# Editing a minibinder against a DjlA N-terminal domain protein

Our target was a co-chaperone DjlA N-terminal domain-containing protein from Gammaproteobacteria, possibly just one domain of it: MTIDDLIDEVIDFASGKHEKCMVIMINCITLISDKVPEVGERALEVAVKFWIEESADSTALDKARVQCWDYLNAYSASTNIKDAKYCALRAVICVLYADFKGEDTDETLEFFMKMFELIYKDTDKMINELLLIIEGFKTQIN

We started from this 86-residue minibinder: MTLDELEKKLQEVQDKDGYDVEELADLIEEYADENVSDEDRETVEKYIDLLRNVGEKNKGKSYKFFLMNVVEVVVKGLIKLLKELQ

Predicted structure:
Amino acid sequence: MTIDDLIDEVIDFASGKHEKCMVIMINCITLISDKVPEVGERALEVAVKFWIEESADSTALDKARVQCWDYLNAYSASTNIKDAKYCALRAVICVLYADFKGEDTDETLEFFMKMFELIYKDTDKMINELLLIIEGFKTQIN
Amino acid sequence: MTLDELEKKLQEVQDKDGYDVEELADLIEEYADENVSDEDRETVEKYIDLLRNVGEKNKGKSYKFFLMNVVEVVVKGLIKLLKELQ
């Protein structure tokens, strides 16, 4: 099983629906939540309210996204691109966009998986754990 | 313990406010010790290890509902697997 195979599994489940991709990605972030800085934790709470509870609006999501980018810019993320904290925050940012407006979901998932790969360093362990979450979502439908 | 009994016990734990994910992992491990072959044990262990890892990494986090969703998803996947192994 490869990272491309994981991406294909997510796309297959989501059937091209952005919100389903966001829900899966939010759940996958639980695997790296210990790396997420406080600004990212607050953003995840907003993302859960928006994507899962449907109790927040896109303005809250946009505000959370800006705060995460401000954090990254303030700490010069370019000099620490492999730092697990910044990779985890970049993964959180992926779930803070309300609309891709015809965006190819492959590119977003590739970036998300790359952030996990940089955190895990052990790609087989990463794929194994992510697959269990993704397969669990596919099981819920059946 | 039977698979139906395991499923019921897992649901009873998940119905509690602020339940401990370790309780779920412990129940599944107890079931696996009695009912899962050595051949299939490695696969079931991956689920047990995932639940313990997710529980540990998210202990004390303010987004409790989010954690419950992930746990529910993983437990349902595991139950489907265990039914297929019978």
């Amino acid at each position: 099983m490869t990272i491309d195979d994981l991406i294909d599994e997510v796309i297959d489940f989501a059937s091209g629906k952005h919100e389903k991709c966001m829900v899966i990605m939010i759940n996958c972030i639980t695997l790296i939540s210990d790396k997420v800085p406080e600004v990212g934790e607050r953003a995840l709470e907003v993302a859960v309210k928006f994507w899962i509870e449907e109790s927040a609006d896109s303005t809250a999501l946009d505000k959370a996204r800006v705060q995460c980018w401000d954090y990254l810019n303030a700490y010069s993320a370019s000099t620490n691109i492999k730092d697990a904290k910044y990779c985890a925050l970049r993964a959180v940012i992926c779930v803070l966009y309300a609309d891709f407006k015809g965006e190819d979901t492959d590119e977003t998932l590739e970036f998300f998986m790359k952030m996990f790969e940089l955190i895990y360093k052990d790609t087989d362990k990463m794929i194994n754990e992510l697959l269990l979450i993704i397969e669990g979502f596919k099981t819920q439908i059946n | 313990m039977t698979l139906d009994e395991l499923e019921k016990k897992l649901q009873e734990v998940q119905d509690k406010d602020g339940y401990d994910v370790e309780e779920l992992a412990d129940l599944i491990e107890e079931y696996a010790d009695e009912n899962v072959s050595d051949e299939d044990r490695e696969t079931v262990e991956k689920y047990i290890d995932l639940l313990r890892n997710v529980g540990e990494k998210n202990k004390g986090k303010s987004y409790k509902f989010f954690l419950m969703n992930v746990v529910e998803v993983v437990v349902k996947g595991l139950i489907k697997l265990l039914k297929e192994l019978q």

The site was a helical surface of the target, running from I26 to D34, from E41 to E53, and from Y120 to T139. The binder faced it with helix 3, helix 4 and the loop between them. Every structure and binding effect here was predicted by a model, and none was measured. Each variant was compared with the best design so far, which I'll call the template.

## Helix 3 and the flank of helix 4

The first variant, L50A, was expected to bind more weakly than the template. In binder helix 3, L50 had rested against target E129 and L132, whereas alanine reached only E129. Binder K46 also left target N128. New contacts along helix 4 apparently could not make up for the missing hydrocarbon.

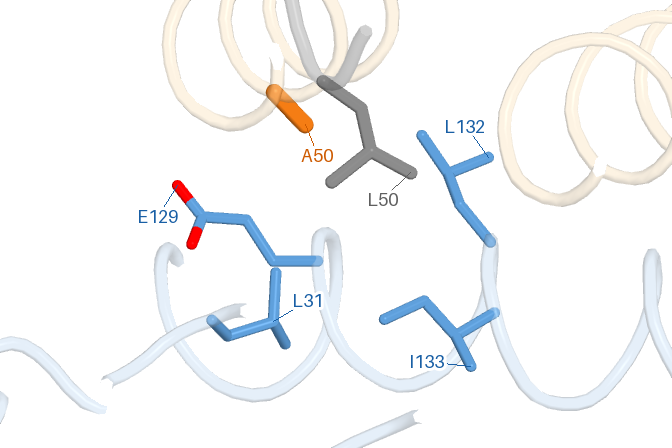
L50A beside target L31, E129, L132 and I133, with the old side chain gray, the new one orange and target residues blue. The close-ups each come from a single predicted structure, whose polar contacts are dashed; only those that persist from model to model count as bonds in the text.

The predicted effect of L50K on target engagement was a large reduction. The model could not place this binder reliably, so I have no new contacts to describe. Burying a charge beside the target's hydrophobic L132 was plausibly too costly.

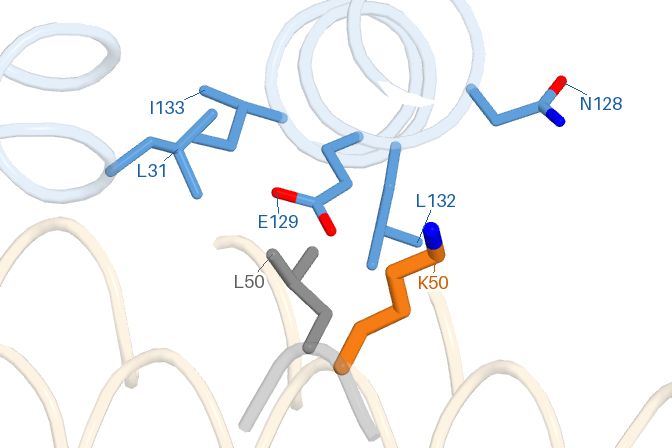
L50K with target L31, N128, E129, L132 and I133.

Against the target, the E72N form was modelled on a par with the template, and was not kept. Either residue at this helix 4 position only grazed target Q140, so the charge probably mattered little.

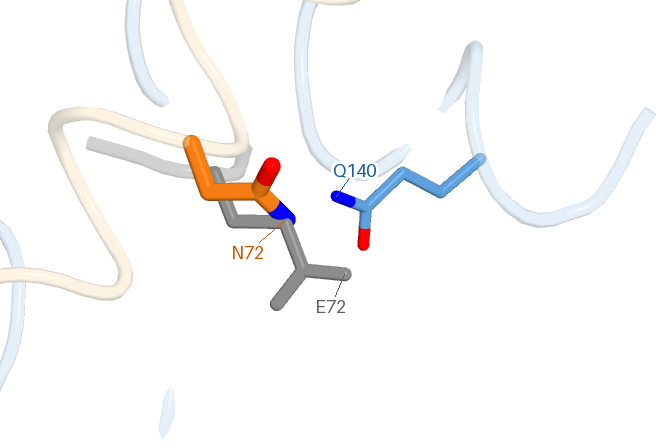
E72N next to target Q140.

Relative to the template, K46I weakened the predicted association. The helix 3 lysine had leaned on target N128, while isoleucine met target L132 instead. That hydrophobic pairing may sound attractive, but a flexible, polar side chain perhaps suited this edge better.

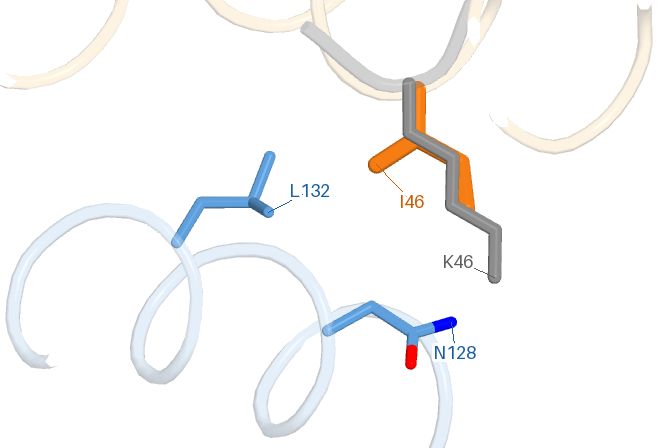
K46I with target N128 and L132.

If I had to sum up the prediction for G77Y in a word, it'd be worse. The helix 4 glycine had sat just within reach of target G136 and T139. Tyrosine found target L132, but binder K46 and K80 lost target N128 and T139, respectively, suggesting that the ring shifted the binder.

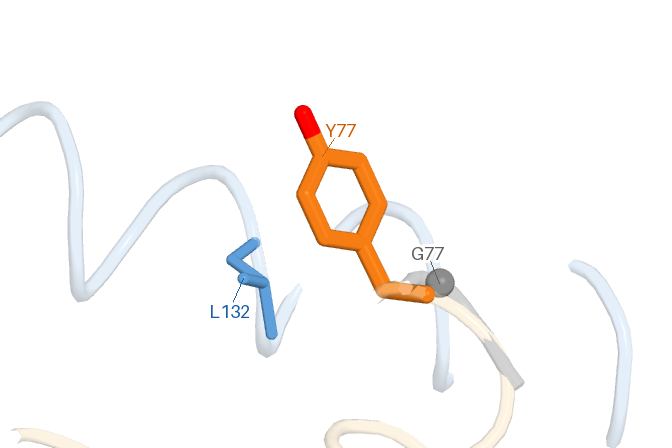
G77Y near target L132, with the old binder laid onto the new pose.

The Y47R variant was expected to show weaker binding than the template, still the starting design. Both residues lay against target L132 from helix 3, although binder K46 lost target N128. An aromatic ring presumably covered that leucine better than a charged side chain did.

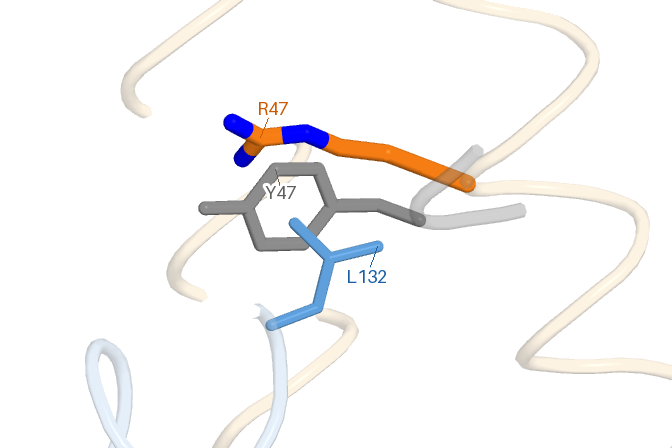
Y47R alongside target L132.

## Helix 3 and the loop

For N53D, the computed effect on engagement was an improvement, and this became the template. The helix 3 asparagine had only skimmed target L31 and E129. Aspartate put a negative charge near that same glutamate, which hardly explains a gain. The benefit may have come from the binder's loop, where K61 gained a hydrogen bond to the backbone of target S33 and Y63 settled against that serine.

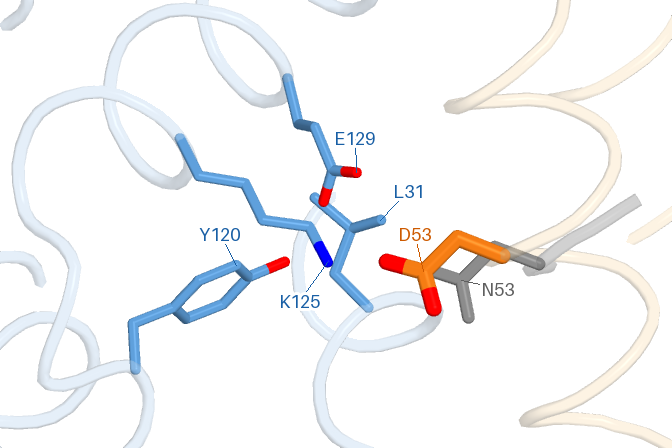
N53D among target L31, Y120, K125 and E129.

The Y63F form performed about as well as the new template in the model, and tyrosine stayed. In the loop it had touched target S33, E41 and E45, whereas phenylalanine held no consistent contact. The contacts don't explain why that loss cost so little.

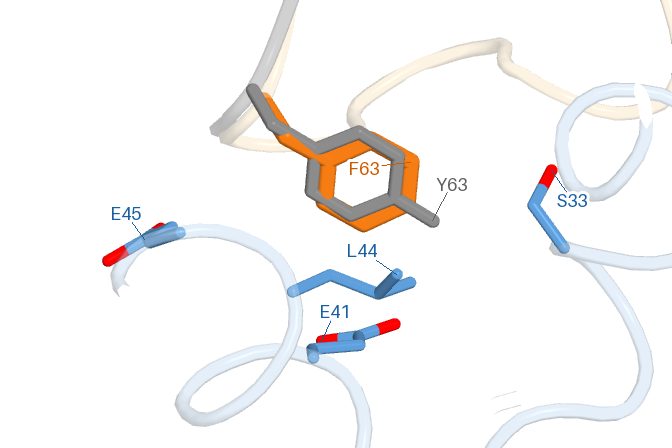
Y63F facing target S33, E41, L44 and E45.

Relative to the N53D template, a repeat of L50A greatly weakened the predicted association. Alanine again kept target E129 and lost target L132, and binder Y63 slipped off target S33. Covering L132 seemed to matter in both backgrounds.

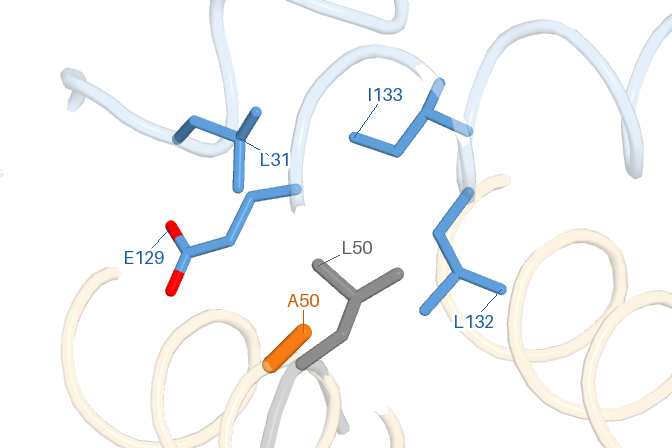
L50A with target L31, E129, L132 and I133.

In a word, the prediction for L50V was neutral, so leucine remained. Valine preserved the contacts with target E129 and L132, and binder D53 gained a salt bridge to target K125. I'd infer that a smaller hydrophobic residue sufficed here, provided it still reached L132.

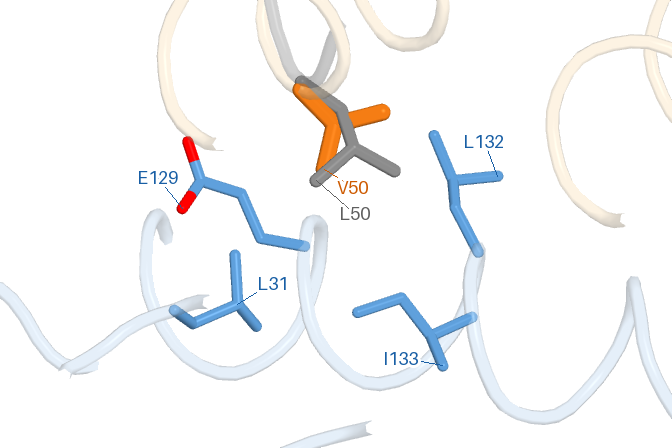
L50V beside target L31, E129, L132 and I133.

## Helix 4 and the loop

The V70I variant was expected to bind far more weakly than the template. In helix 4, valine had nestled against target N27 and I133. Isoleucine kept both, adding target T30 and a backbone hydrogen bond to N27, while binder Y63 lost target S33. Those contacts don't account for so large a drop, though the extra carbon may have crowded a tight space.

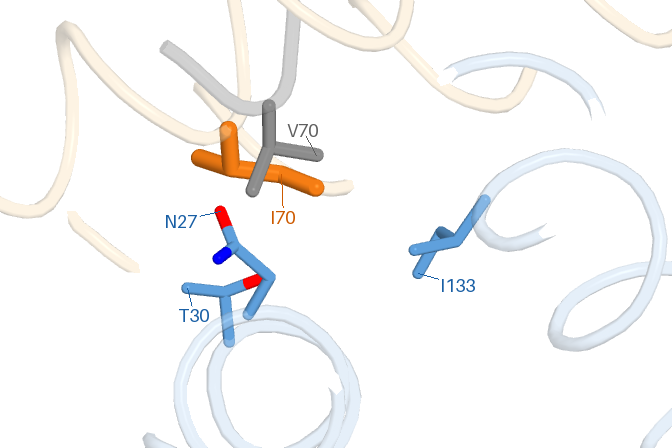
V70I among target N27, T30 and I133.

The modelled effect of F66L was improved engagement, making N53D+F66L the template. This helix 4 position kept target I26, N27 and T30, and traded target V48 for L44. Binder V54 came against target T30 and L31, although binder K57 lost its backbone hydrogen bond to target S33. A smaller hydrophobic residue possibly let the helices sit closer.

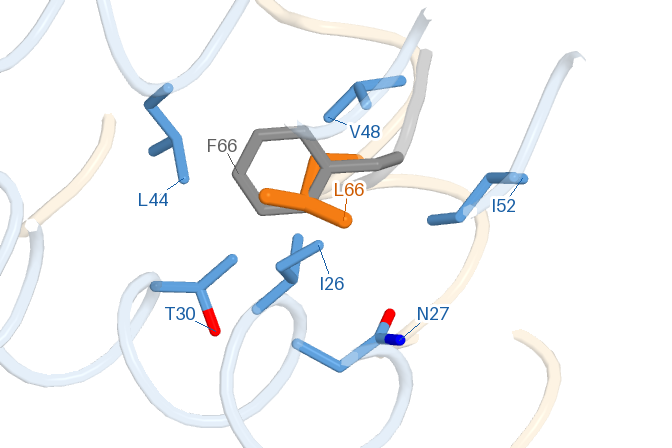
F66L with target I26, N27, T30, L44, V48 and I52.

Tried on this template, the Y63F form again performed comparably in the prediction, and was set aside. Losing the hydroxyl removed a hydrogen bond and contact with target S33, but the ring stayed against target E41 and L44. The hydroxyl looked dispensable.

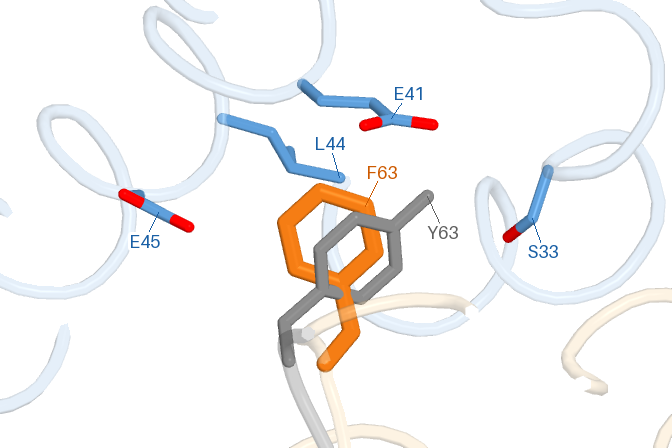
Y63F near target S33, E41, L44 and E45.

Relative to the template, K80R left the computed association essentially unaltered, and lysine was retained. Both long, positive side chains reached from helix 4 to target T139, which probably made them interchangeable.

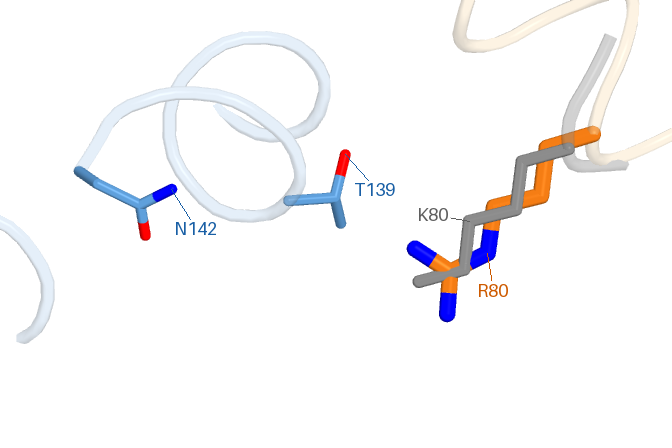
K80R beside target T139 and N142.

## Either side of the loop

My summary of the prediction for N58D would be much worse. The helix 3 asparagine had hydrogen-bonded to target S33 and the backbone of target T30. Aspartate made no lasting contact, and binder V54 and K57 lost contacts too. An amide can donate a hydrogen bond to a backbone carbonyl and a carboxylate cannot, which was the likely problem. New salt bridges, from binder D53 and K57 to target K125 and D34, did not compensate.

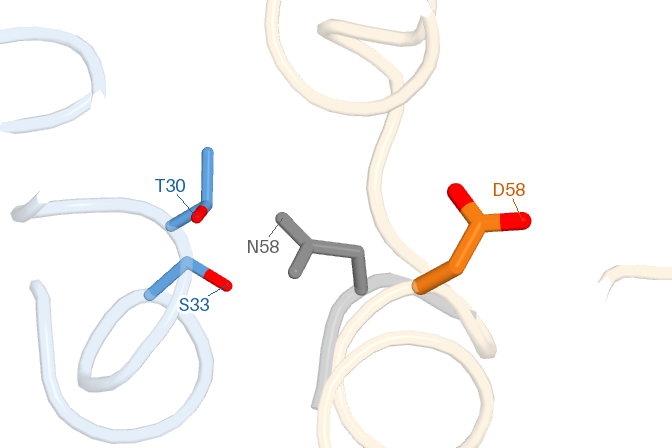
N58D opposite target T30 and S33.

The F65V variant was expected to bind more strongly than the template, and was carried forward. Early in helix 4, phenylalanine had touched target V48 and I52, while valine met target V48 and E53. Binder L66 regained target V48, and binder V70 made a backbone hydrogen bond to target N27. Some other contacts lapsed, but trimming the ring may have helped seat the helix.

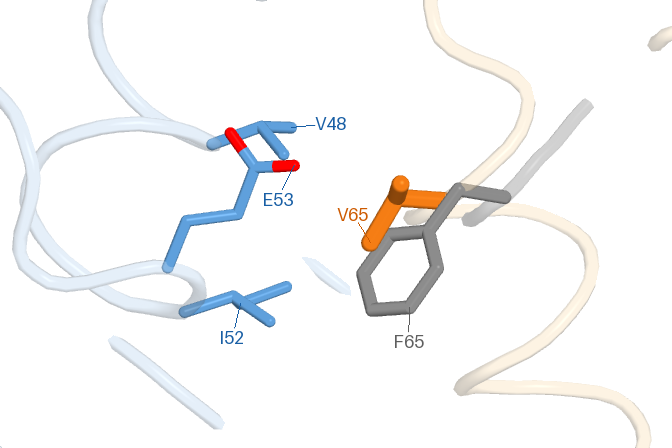
F65V with target V48, I52 and E53.

With V70T, predicted engagement was comparable to the template's, and valine stayed. Threonine kept target T30 and I133 and added hydrogen bonding to target N27. Its valine-like shape presumably fitted, while the new bonds may only have repaid the cost of taking a hydroxyl out of water.

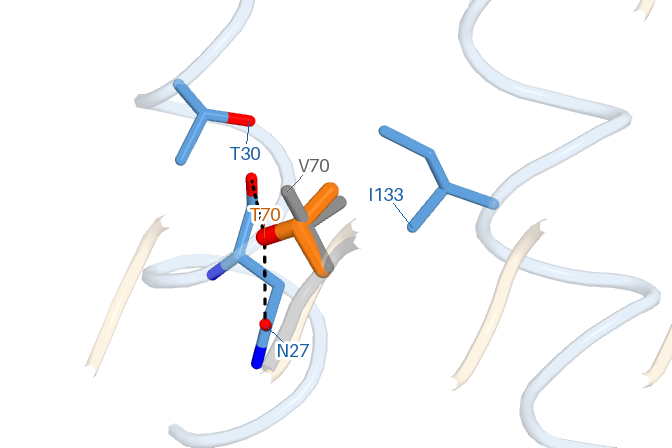
V70T beside target N27, T30 and I133.

## The whole interface

The best design was N53D+F65V+F66L, predicted to bind far better than the start, with a confidently modelled interface: MTLDELEKKLQEVQDKDGYDVEELADLIEEYADENVSDEDRETVEKYIDLLRDVGEKNKGKSYKVLLMNVVEVVVKGLIKLLKELQ

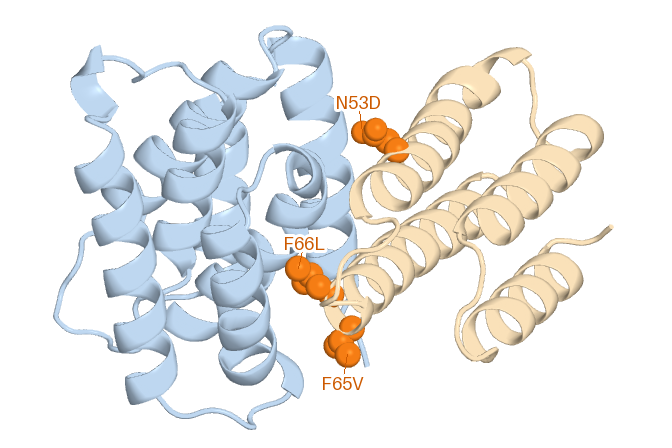
The final complex, with the target pale blue, the binder pale orange, and the side chains from N53D+F65V+F66L as orange spheres.

So what did this target want? In binder helix 3, the predictions favored covering target L132 with tyrosine at 47 and leucine or valine at 50. They favored asparagine at 58, bonding to target T30 and S33, and aspartate at 53, for unclear reasons. In helix 4 they favored modest side chains: valine at 65 and leucine at 66 near target V48, and valine or threonine at 70 against target N27.

Binder K57 bonded to the backbone of target L31, binder K61 and S62 engaged target E41 and E45, and binder V73 lay on target G136 and F137, though no edit tested them. Binder positions 63, 72 and 80 tolerated the substitutions tried.

The predictions argued most strongly against alanine or lysine at binder position 50, aspartate at 58 and isoleucine at 70, and also against isoleucine at 46, arginine at 47 and tyrosine at 77. Overall, they seemed to favor a close fit over added bulk or extra salt bridges.